Editing a nanobody against a high-potential iron-sulfur protein

The target is a high-potential iron-sulfur protein from Bacteriovoracales: MDRRKFFMSGALGLASLVGARSVLANECKVGAEPAGKKVAKNKERLDYVVNAADAKSHAKYKAGSTCANCKFYKKAKEEGGYAPCPMLANKYVSNCGWCKSYAAAK

The starting nanobody, numbered sequentially rather than by an antibody scheme, is: EVQLVESGGGLVQAGGSLRLSCAASGSISKFEALGWYRQAPGKQRVVVASIISGGITDYSNSVKGRFTISRDNAKNTVYLQMNSLKPEDTAVYYCWLFDDTNGDYWGQGTQVTVSS

This is the structural model for those sequences.
Amino acid sequence: MDRRKFFMSGALGLASLVGARSVLANECKVGAEPAGKKVAKNKERLDYVVNAADAKSHAKYKAGSTCANCKFYKKAKEEGGYAPCPMLANKYVSNCGWCKSYAAAK
Amino acid sequence: EVQLVESGGGLVQAGGSLRLSCAASGSISKFEALGWYRQAPGKQRVVVASIISGGITDYSNSVKGRFTISRDNAKNTVYLQMNSLKPEDTAVYYCWLFDDTNGDYWGQGTQVTVSS
């Protein structure tokens, strides 16, 4: 039995995962908001969304763009999938998020 | 290494105008973002207006249509034209630059007070 079929909800559920809920790479799971930090809210500014899936109809959105790969995302301060973004007053943004000021990190 | 000095703040009546200037000690053309934050008494510092690479500007909803951000790369200066001022615009206004290597650069701030 192929180990990859094992992760596709086969008869054997043993493995590193309880289920296959994380199989789809295009589904980003928004983490819990970090305690004691100011967190940016949906549509607060810059058409910000906590999950980029909600930006798919936005004229400036391009597939694969999230805060996780944005130049403004301060990754060194990331906590629980959130980090400060200076475009949103250094409030914590979800690494699944997106806003219209997105600029791809290199 | 880059130092920022704001000017143009002061006391003004509601409905009036002010123009803030931010003089940088070095080139501003290479920063990823630049703009203006403000901090009202007892509040957190918030973004008012920004310019990112490519010249795209953005404004907070509370100032959109009243404030205009601009830049002059030759003079290494960022401006904020503030029209139709309201008492709720009373704050210390900070010039701000950002690059992805060194993070935020701040000026000392300039007080704007709008009386009703």
């Amino acid at each position: 039995m192929d180990r990859r079929k094992f992760f596709m909800s086969g008869a054997l559920g043993l493995a590193s995962l309880v289920g296959a809920r994380s199989v789809l790479a295009n589904e980003c799971k928004v983490g819990a908001e970090p305690a004691g930090k100011k967190v940016a809210k949906n549509k607060e500014r810059l058409d910000y969304v906590v999950n980029a899936a909600d930006a798919k109809s936005h004229a400036k959105y391009k597939a694969g763009s999230t805060c996780a790969n944005c130049k403004f995302y301060k990754k060194a301060k990331e906590e629980g999938g959130y980090a400060p973004c200076p475009m949103l007053a250094n409030k914590y943004v979800s690494n699944c998020g997106w806003c219209k000021s997105y600029a791809a990190a290199k | 290494e880059v130092q920022l000095v704001e000017s143009g703040g002061g006391l003004v009546q509601a409905g009036g105008s002010l123009r803030l200037s931010c003089a940088a000690s070095g080139s501003i053309s290479k920063f990823e973002a630049l703009g203006w934050y403000r901090q009202a008494p007892g509040k957190q510092r918030v973004v008012v207006a920004s310019i990112i690479s490519g010249g795209i500007t953005d404004y907070s909803n509370s100032v959109k249509g009243r404030f205009t951000i601009s830049r002059d790369n030759a003079k290494n200066t960022v401006y904020l034209q503030m029209n139709s001022l309201k008492p709720e615009d009373t704050a210390v206004y900070y010039c701000w630059l950002f690059d992805d290597t060194n993070g935020d650069y701040w000026g000392q701030g300039t007080q704007v007070t709008v009386s009703s």

All structures and binding outcomes here are computed predictions, not measurements.

Round 1 makes the binder edits D58G, F98I and D104T. Asp58 forms salt bridges with target Arg45 and Lys100, Phe98 rests against target Phe72 and Pro86, and Asp104 pairs with target Lys74. The edits are expected to weaken binding, so the starting design remains the parent. No reliable pose emerges. Losing two acids that face basic residues is a plausible cause, though the smaller side chain at 98 may contribute.

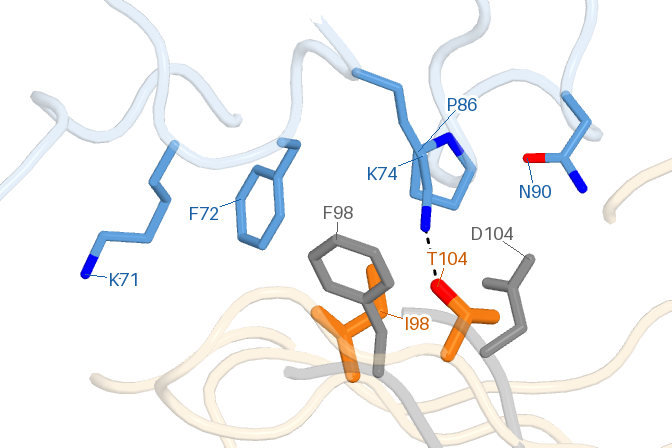
F98I and D104T near target Phe72, Lys74 and Pro86, with old side chains gray, new ones orange and target residues blue. These views use one predicted model apiece and draw its polar contacts as dashes; the discussion ignores those that don't recur across predictions.

Round 2 tries D104Q alone. In CDR3, Asp104 has a salt bridge to target Lys74 and a hydrogen bond to target Asn90. What the edit does to predicted binding is weaken it, and it is dropped. The pose is uncertain, but the charge seems useful in this version of the loop.

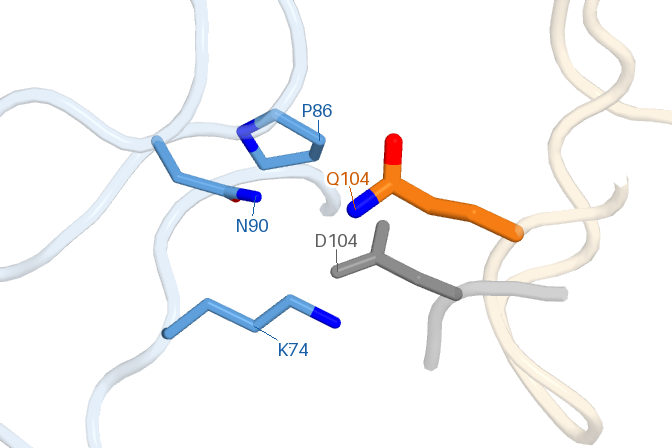
D104Q beside target Lys74, Pro86 and Asn90.

Round 3 makes E32D in CDR1, where Glu32 pairs with target Lys71 and touches target Phe72. Due to this edit, the modelled interaction is reinforced, and the variant becomes the parent. Asp32 keeps both contacts and also packs against Lys71, as does binder Asp100. The shorter acid probably allows a closer fit around the lysine.

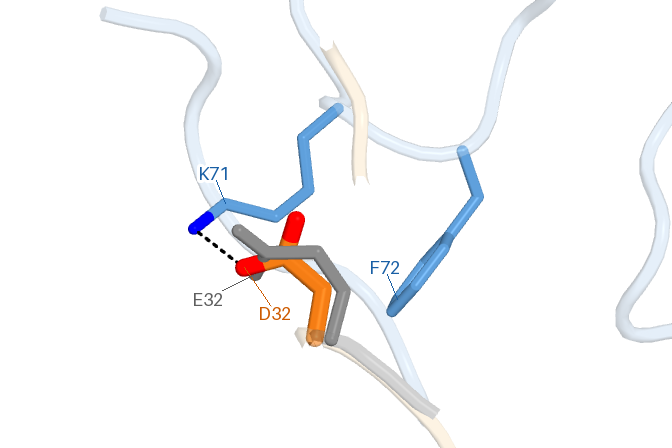
E32D beside target Lys71 and Phe72.

Round 4 makes N102Q at a CDR3 asparagine with no lasting target contact. The edit is expected to weaken binding and is discarded. Gln102 finds no steady partner either, so the contacts do not explain the loss.

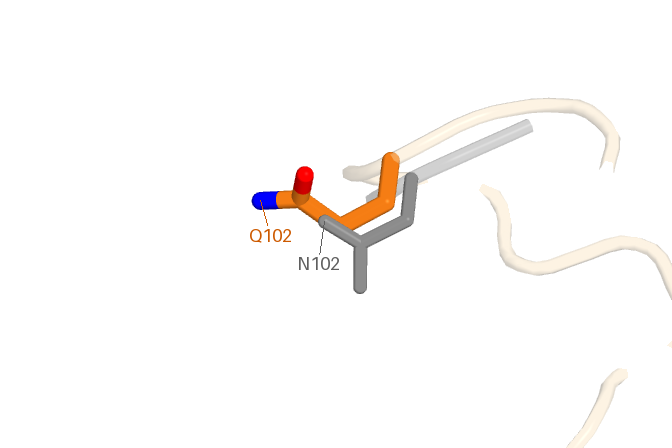
N102Q, with no target residue close enough to draw.

Round 5 combines A33L, S50L and F98V. Ala33 sits against target Phe72, Ser50 grazes target Met87, and Phe98 contacts target Phe72, Lys74 and Pro86. The predicted effect is much weaker binding, and the parent stays. The binder cannot be placed reliably. The leucines may crowd this largely nonpolar patch, while valine may cover too little of it.

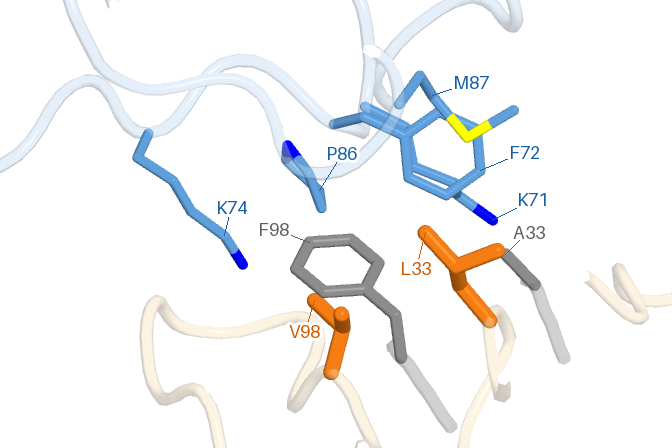
F98V and A33L near target Phe72, Pro86 and Met87.

Round 6 makes N102Q, G103T and D104Q. Of the three old residues, only Asp104 steadily engages the target, through Lys74. With these edits, the modelled interaction is reinforced, and all three are carried forward. Gln102 hydrogen-bonds to the backbone of target Lys71 and Tyr73, and Gln104 to target Lys74 and Asn90. Thr103 has no steady contact. Each glutamine was unfavorable alone, so the gain appears to depend on context, perhaps a reshaped loop that presents both amides to the target.

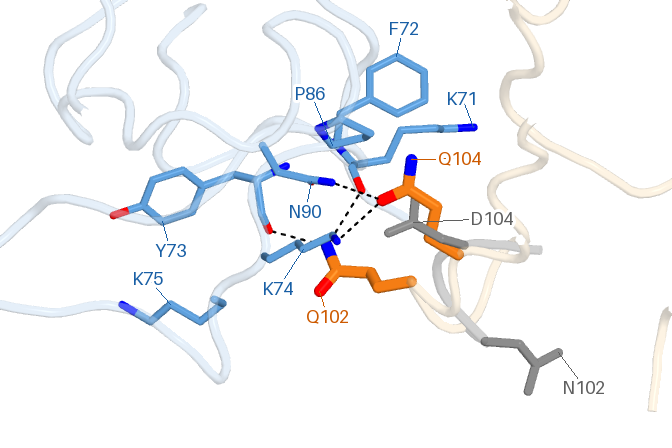
D104Q and N102Q near target Lys71, Tyr73, Lys74 and Asn90.

Round 7 tries D32S, replacing the acid paired with target Lys71. The edit is expected to weaken binding greatly and is rejected. Ser32 touches target Phe72 but forms no salt bridge, and a new hydrogen bond from binder Gln44 to target Lys38 apparently cannot compensate.

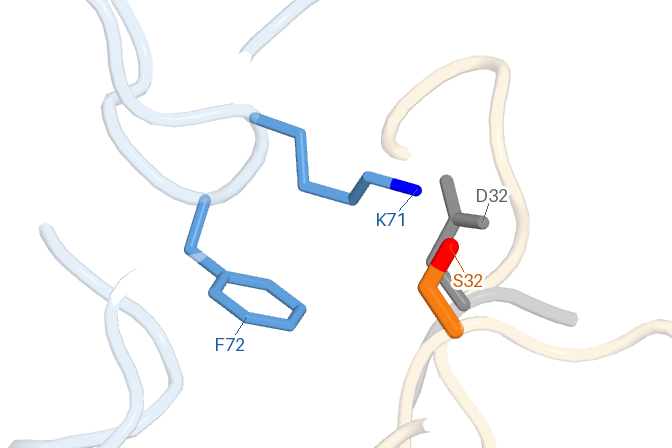
D32S beside target Lys71 and Phe72.

Round 8 combines S50I, W96M and F98W. Ser50 brushes target Met87, while Trp96 and Phe98 both lie against target Pro86. What the edits do to predicted binding is weaken it sharply, so the parent stands. No dependable pose results. Aromatic rings stack well on proline, and altering this pair may spoil the fit, though no edit is isolated.

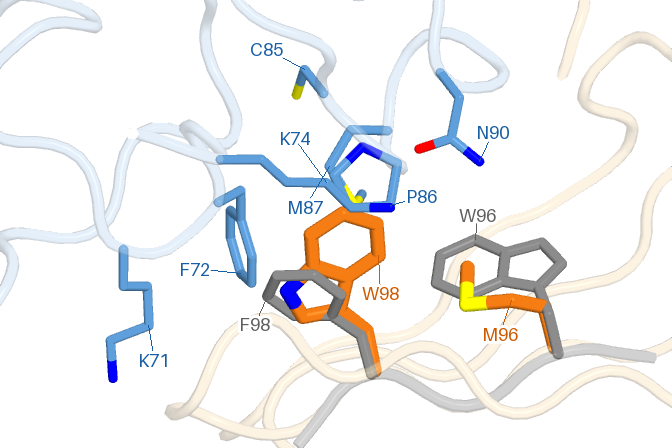
F98W and W96M, overlaid on the parent's pose, near target Phe72, Pro86 and Met87.

Round 9 makes D32Y, Y59W and Q102F. Asp32 pairs with target Lys71, Tyr59 just reaches target Arg45, and Gln102 bonds to the target backbone. Due to these edits, the modelled interaction is severely undermined, and none is kept. The new contacts are uncertain, but tyrosine lacks the acid's charge and phenylalanine cannot reproduce an amide's hydrogen bonds.

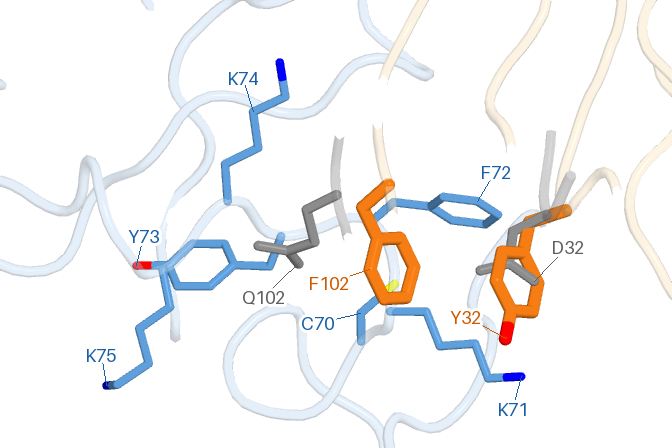
Q102F and D32Y near target Lys71, Phe72 and Tyr73.

Round 10 tries I52L, D100S and Q104D. Ile52 contacts target Phe72, Met87 and Ser101, binder Asp100 has no steady partner, and Gln104 bonds to target Lys74 and Asn90. The set is expected to leave binding about as it is, and the parent is retained. Leu52 keeps the same partners, and Asp104 restores the salt bridge while still bonding to Asn90. This loop seems to accept either acid or amide at 104.

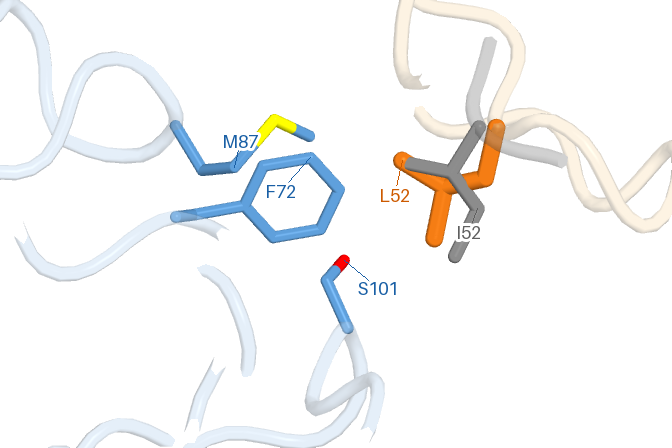
I52L beside target Phe72, Met87 and Ser101.

Round 11 makes A33I, enlarging the CDR1 residue that meets target Phe72. Its predicted effect is to weaken binding greatly, and it is dropped. There is no trustworthy pose. Together with the leucine in round 5, this suggests room for little more than a methyl group.

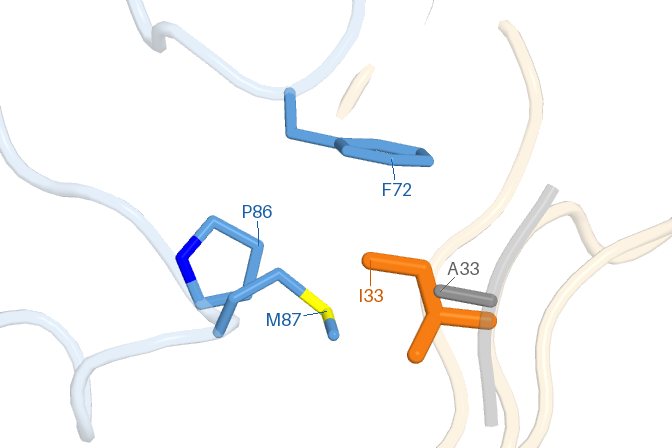
A33I near target Phe72, Pro86 and Met87.

Round 12 combines I56R, D58H and F98L. Ile56 has no steady contact, Asp58 pairs with target Arg45 and Lys100, and Phe98 meets target Phe72, Lys74 and Pro86. With these edits, the modelled interaction is badly undermined, and the parent stays. The pose is unresolved. Removing an acid and adding arginine near basic residues may cause repulsion, and the lost ring may also matter.

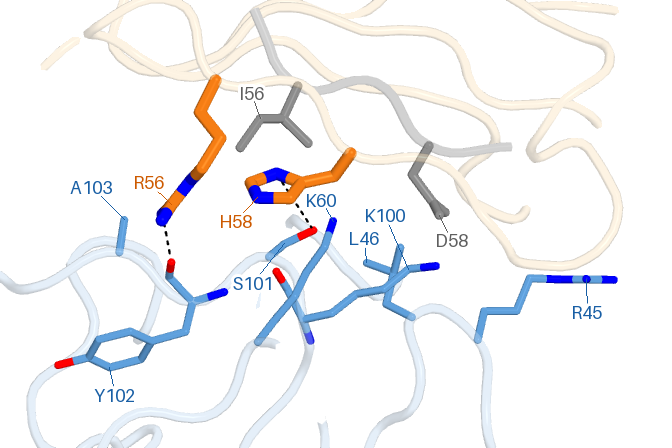
D58H and I56R near target Arg45, Leu46, Lys60 and Lys100.

Round 13 makes D32G, removing the side chain that pairs with target Lys71. The edit is expected to weaken binding and is discarded. Gly32 only skims target Phe72. As with serine, the missing salt bridge is the likely cause, although the contacts do not explain why glycine costs less.

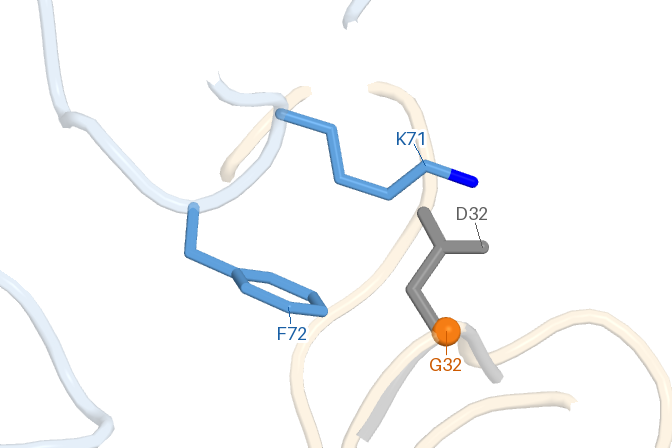
D32G beside target Lys71 and Phe72.

Round 14 tries S50T, D58L and W96M. Ser50 lightly touches target Met87, Asp58 contacts target Arg45, Leu46 and Lys100, and Trp96 rests on target Pro86. What the set does to predicted binding is weaken it markedly, and it is rejected. No clear pose is found. Lost charge pairing, lost aromatic packing or crowding at 50 could each contribute.

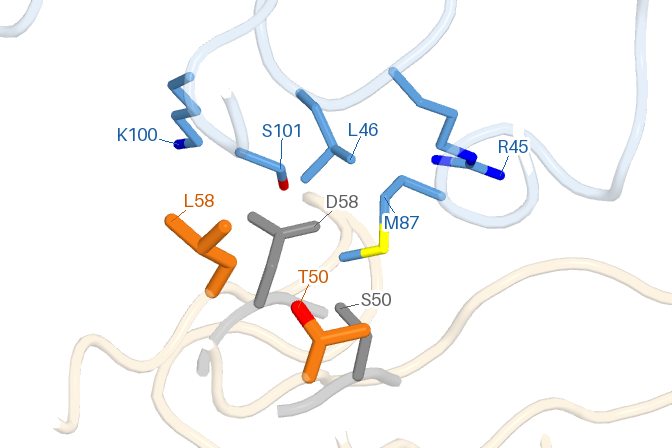
D58L and S50T near target Arg45, Met87 and Lys100.

Round 15 makes I56F in CDR2, where Ile56 has no lasting contact. Due to this edit, the modelled interaction is reinforced, and Phe56 joins the parent. It packs against target Lys100. The ring probably spans a gap that isoleucine cannot, and the hydrocarbon stem of a lysine suits an aromatic face.

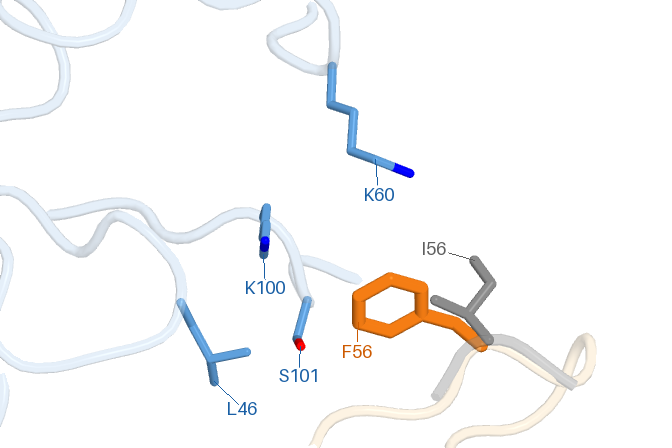
I56F near target Leu46, Lys60, Lys100 and Ser101.

Round 16 combines D32N, S50L and Y59F. Asp32 contacts target Lys71 and Phe72, Ser50 now sits against target Met87, and Tyr59 grazes target Arg45. The edits are expected to weaken binding greatly and are dropped. The binder's placement is uncertain. Asparagine keeps the acid's shape without its charge, and leucine may overfill position 50.

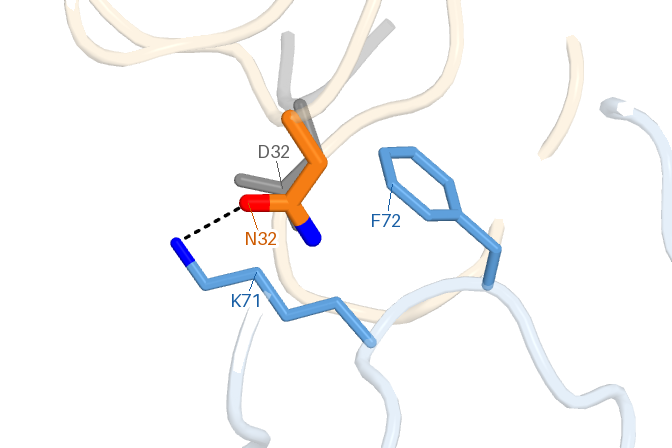
D32N beside target Lys71 and Phe72.

Round 17 makes F31I, I52L and T57I. Phe31 and Thr57 lack steady contacts, while Ile52 touches target Phe72, Met87 and Ser101. What the edits do to predicted binding is strengthen it, giving a new parent. Leu52 keeps Phe72 and Met87, binder Phe56 gains target Leu46, and neither new isoleucine engages the target steadily. CDR2 may settle differently, but no single edit can be credited.

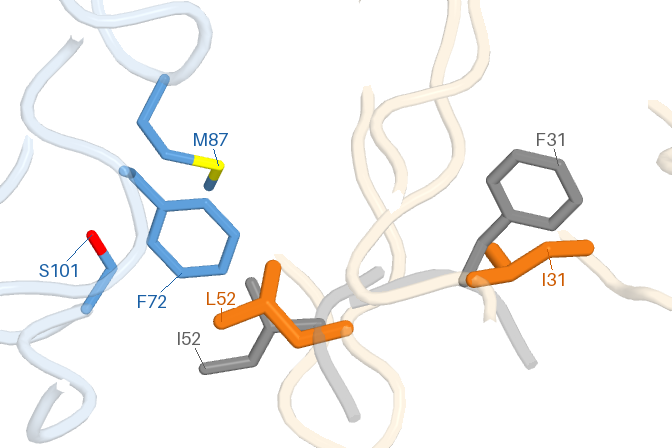
I52L and F31I, with target Phe72, Met87 and Ser101.

Round 18 tries D32I, S50M and Q104I. Asp32 pairs with target Lys71, Ser50 meets target Met87, and Gln104 bonds to target Lys74 and Asn90. With these edits, the modelled interaction is severely undermined, and the parent stands. No reliable pose emerges, plausibly because nonpolar side chains cannot replace the salt bridge and hydrogen bonds.

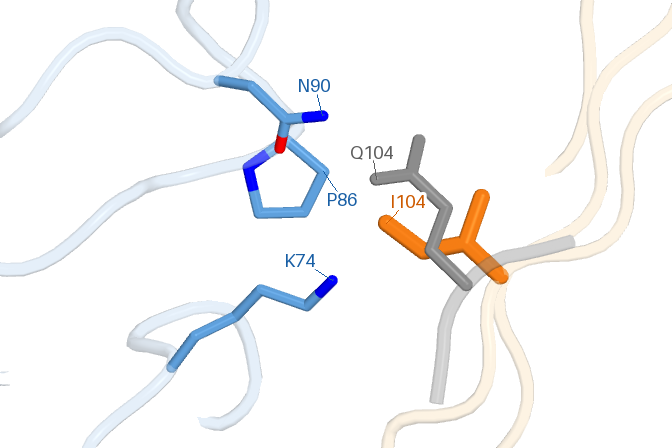
Q104I beside target Lys74, Pro86 and Asn90.

Round 19 makes D32F, S50L and Q104H, replacing the same residues with the same target partners. The set is expected to weaken binding greatly and is discarded. Its contacts cannot be assigned, but lost charge at 32 and added bulk at 50 are again likely contributors.

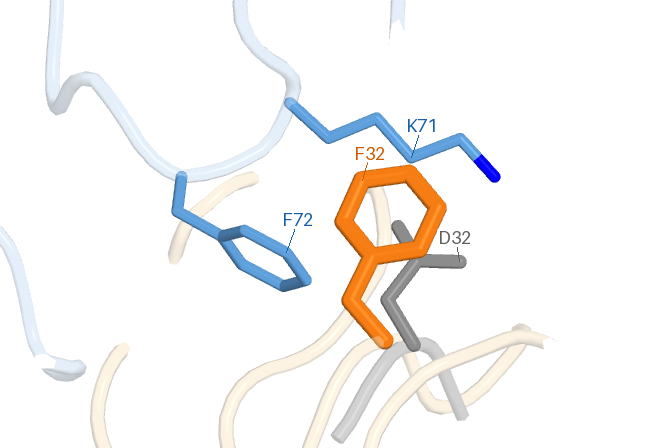
D32F, overlaid on the parent's pose, beside target Lys71 and Phe72.

The best design is the one from round 17, carrying F31I, E32D, I52L, I56F, T57I, N102Q, G103T and D104Q. Its interface is modelled with confidence, and its predicted binding is far better than that of the start.

Its sequence is: EVQLVESGGGLVQAGGSLRLSCAASGSISKIDALGWYRQAPGKQRVVVASILSGGFIDYSNSVKGRFTISRDNAKNTVYLQMNSLKPEDTAVYYCWLFDDTQTQYWGQGTQVTVSS

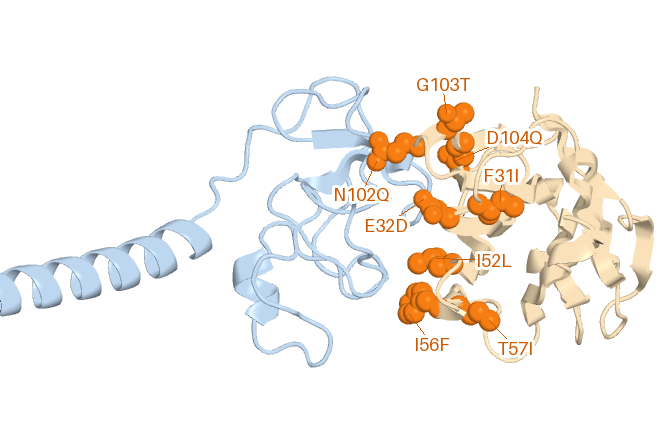
The final complex, with the target pale blue, the binder pale orange and side chains that differ from the start as orange spheres.

The predictions favor a binder that fits closely over target Phe72, Pro86 and Met87, using small side chains at 33 and 50, leucine or isoleucine at 52, and the rings of Trp96 and Phe98. The framework adds contacts that no edit tests: Tyr37 bonds to the backbone of target Pro86, Gln44 meets target Lys38, and Val47 touches target Arg45, Leu88 and Ala89.

Around that patch the target is largely basic. The predictions favor Asp32 for target Lys71, Asp58 for target Arg45, and Phe56 against target Leu46 and Lys100. In CDR3 they favor Gln102, Thr103 and Gln104 as a set, with the amides bonding to the backbone of target Lys71, Tyr73 and Lys75 and to target Lys74 and Asn90. Aspartate also appears to serve at 104. The clearest things to avoid are losing the acid at 32 and adding bulk at 33. Enlarging Ser50 or replacing Asp58, Trp96 or Phe98 also looks unfavorable, though that evidence comes only from combined edits.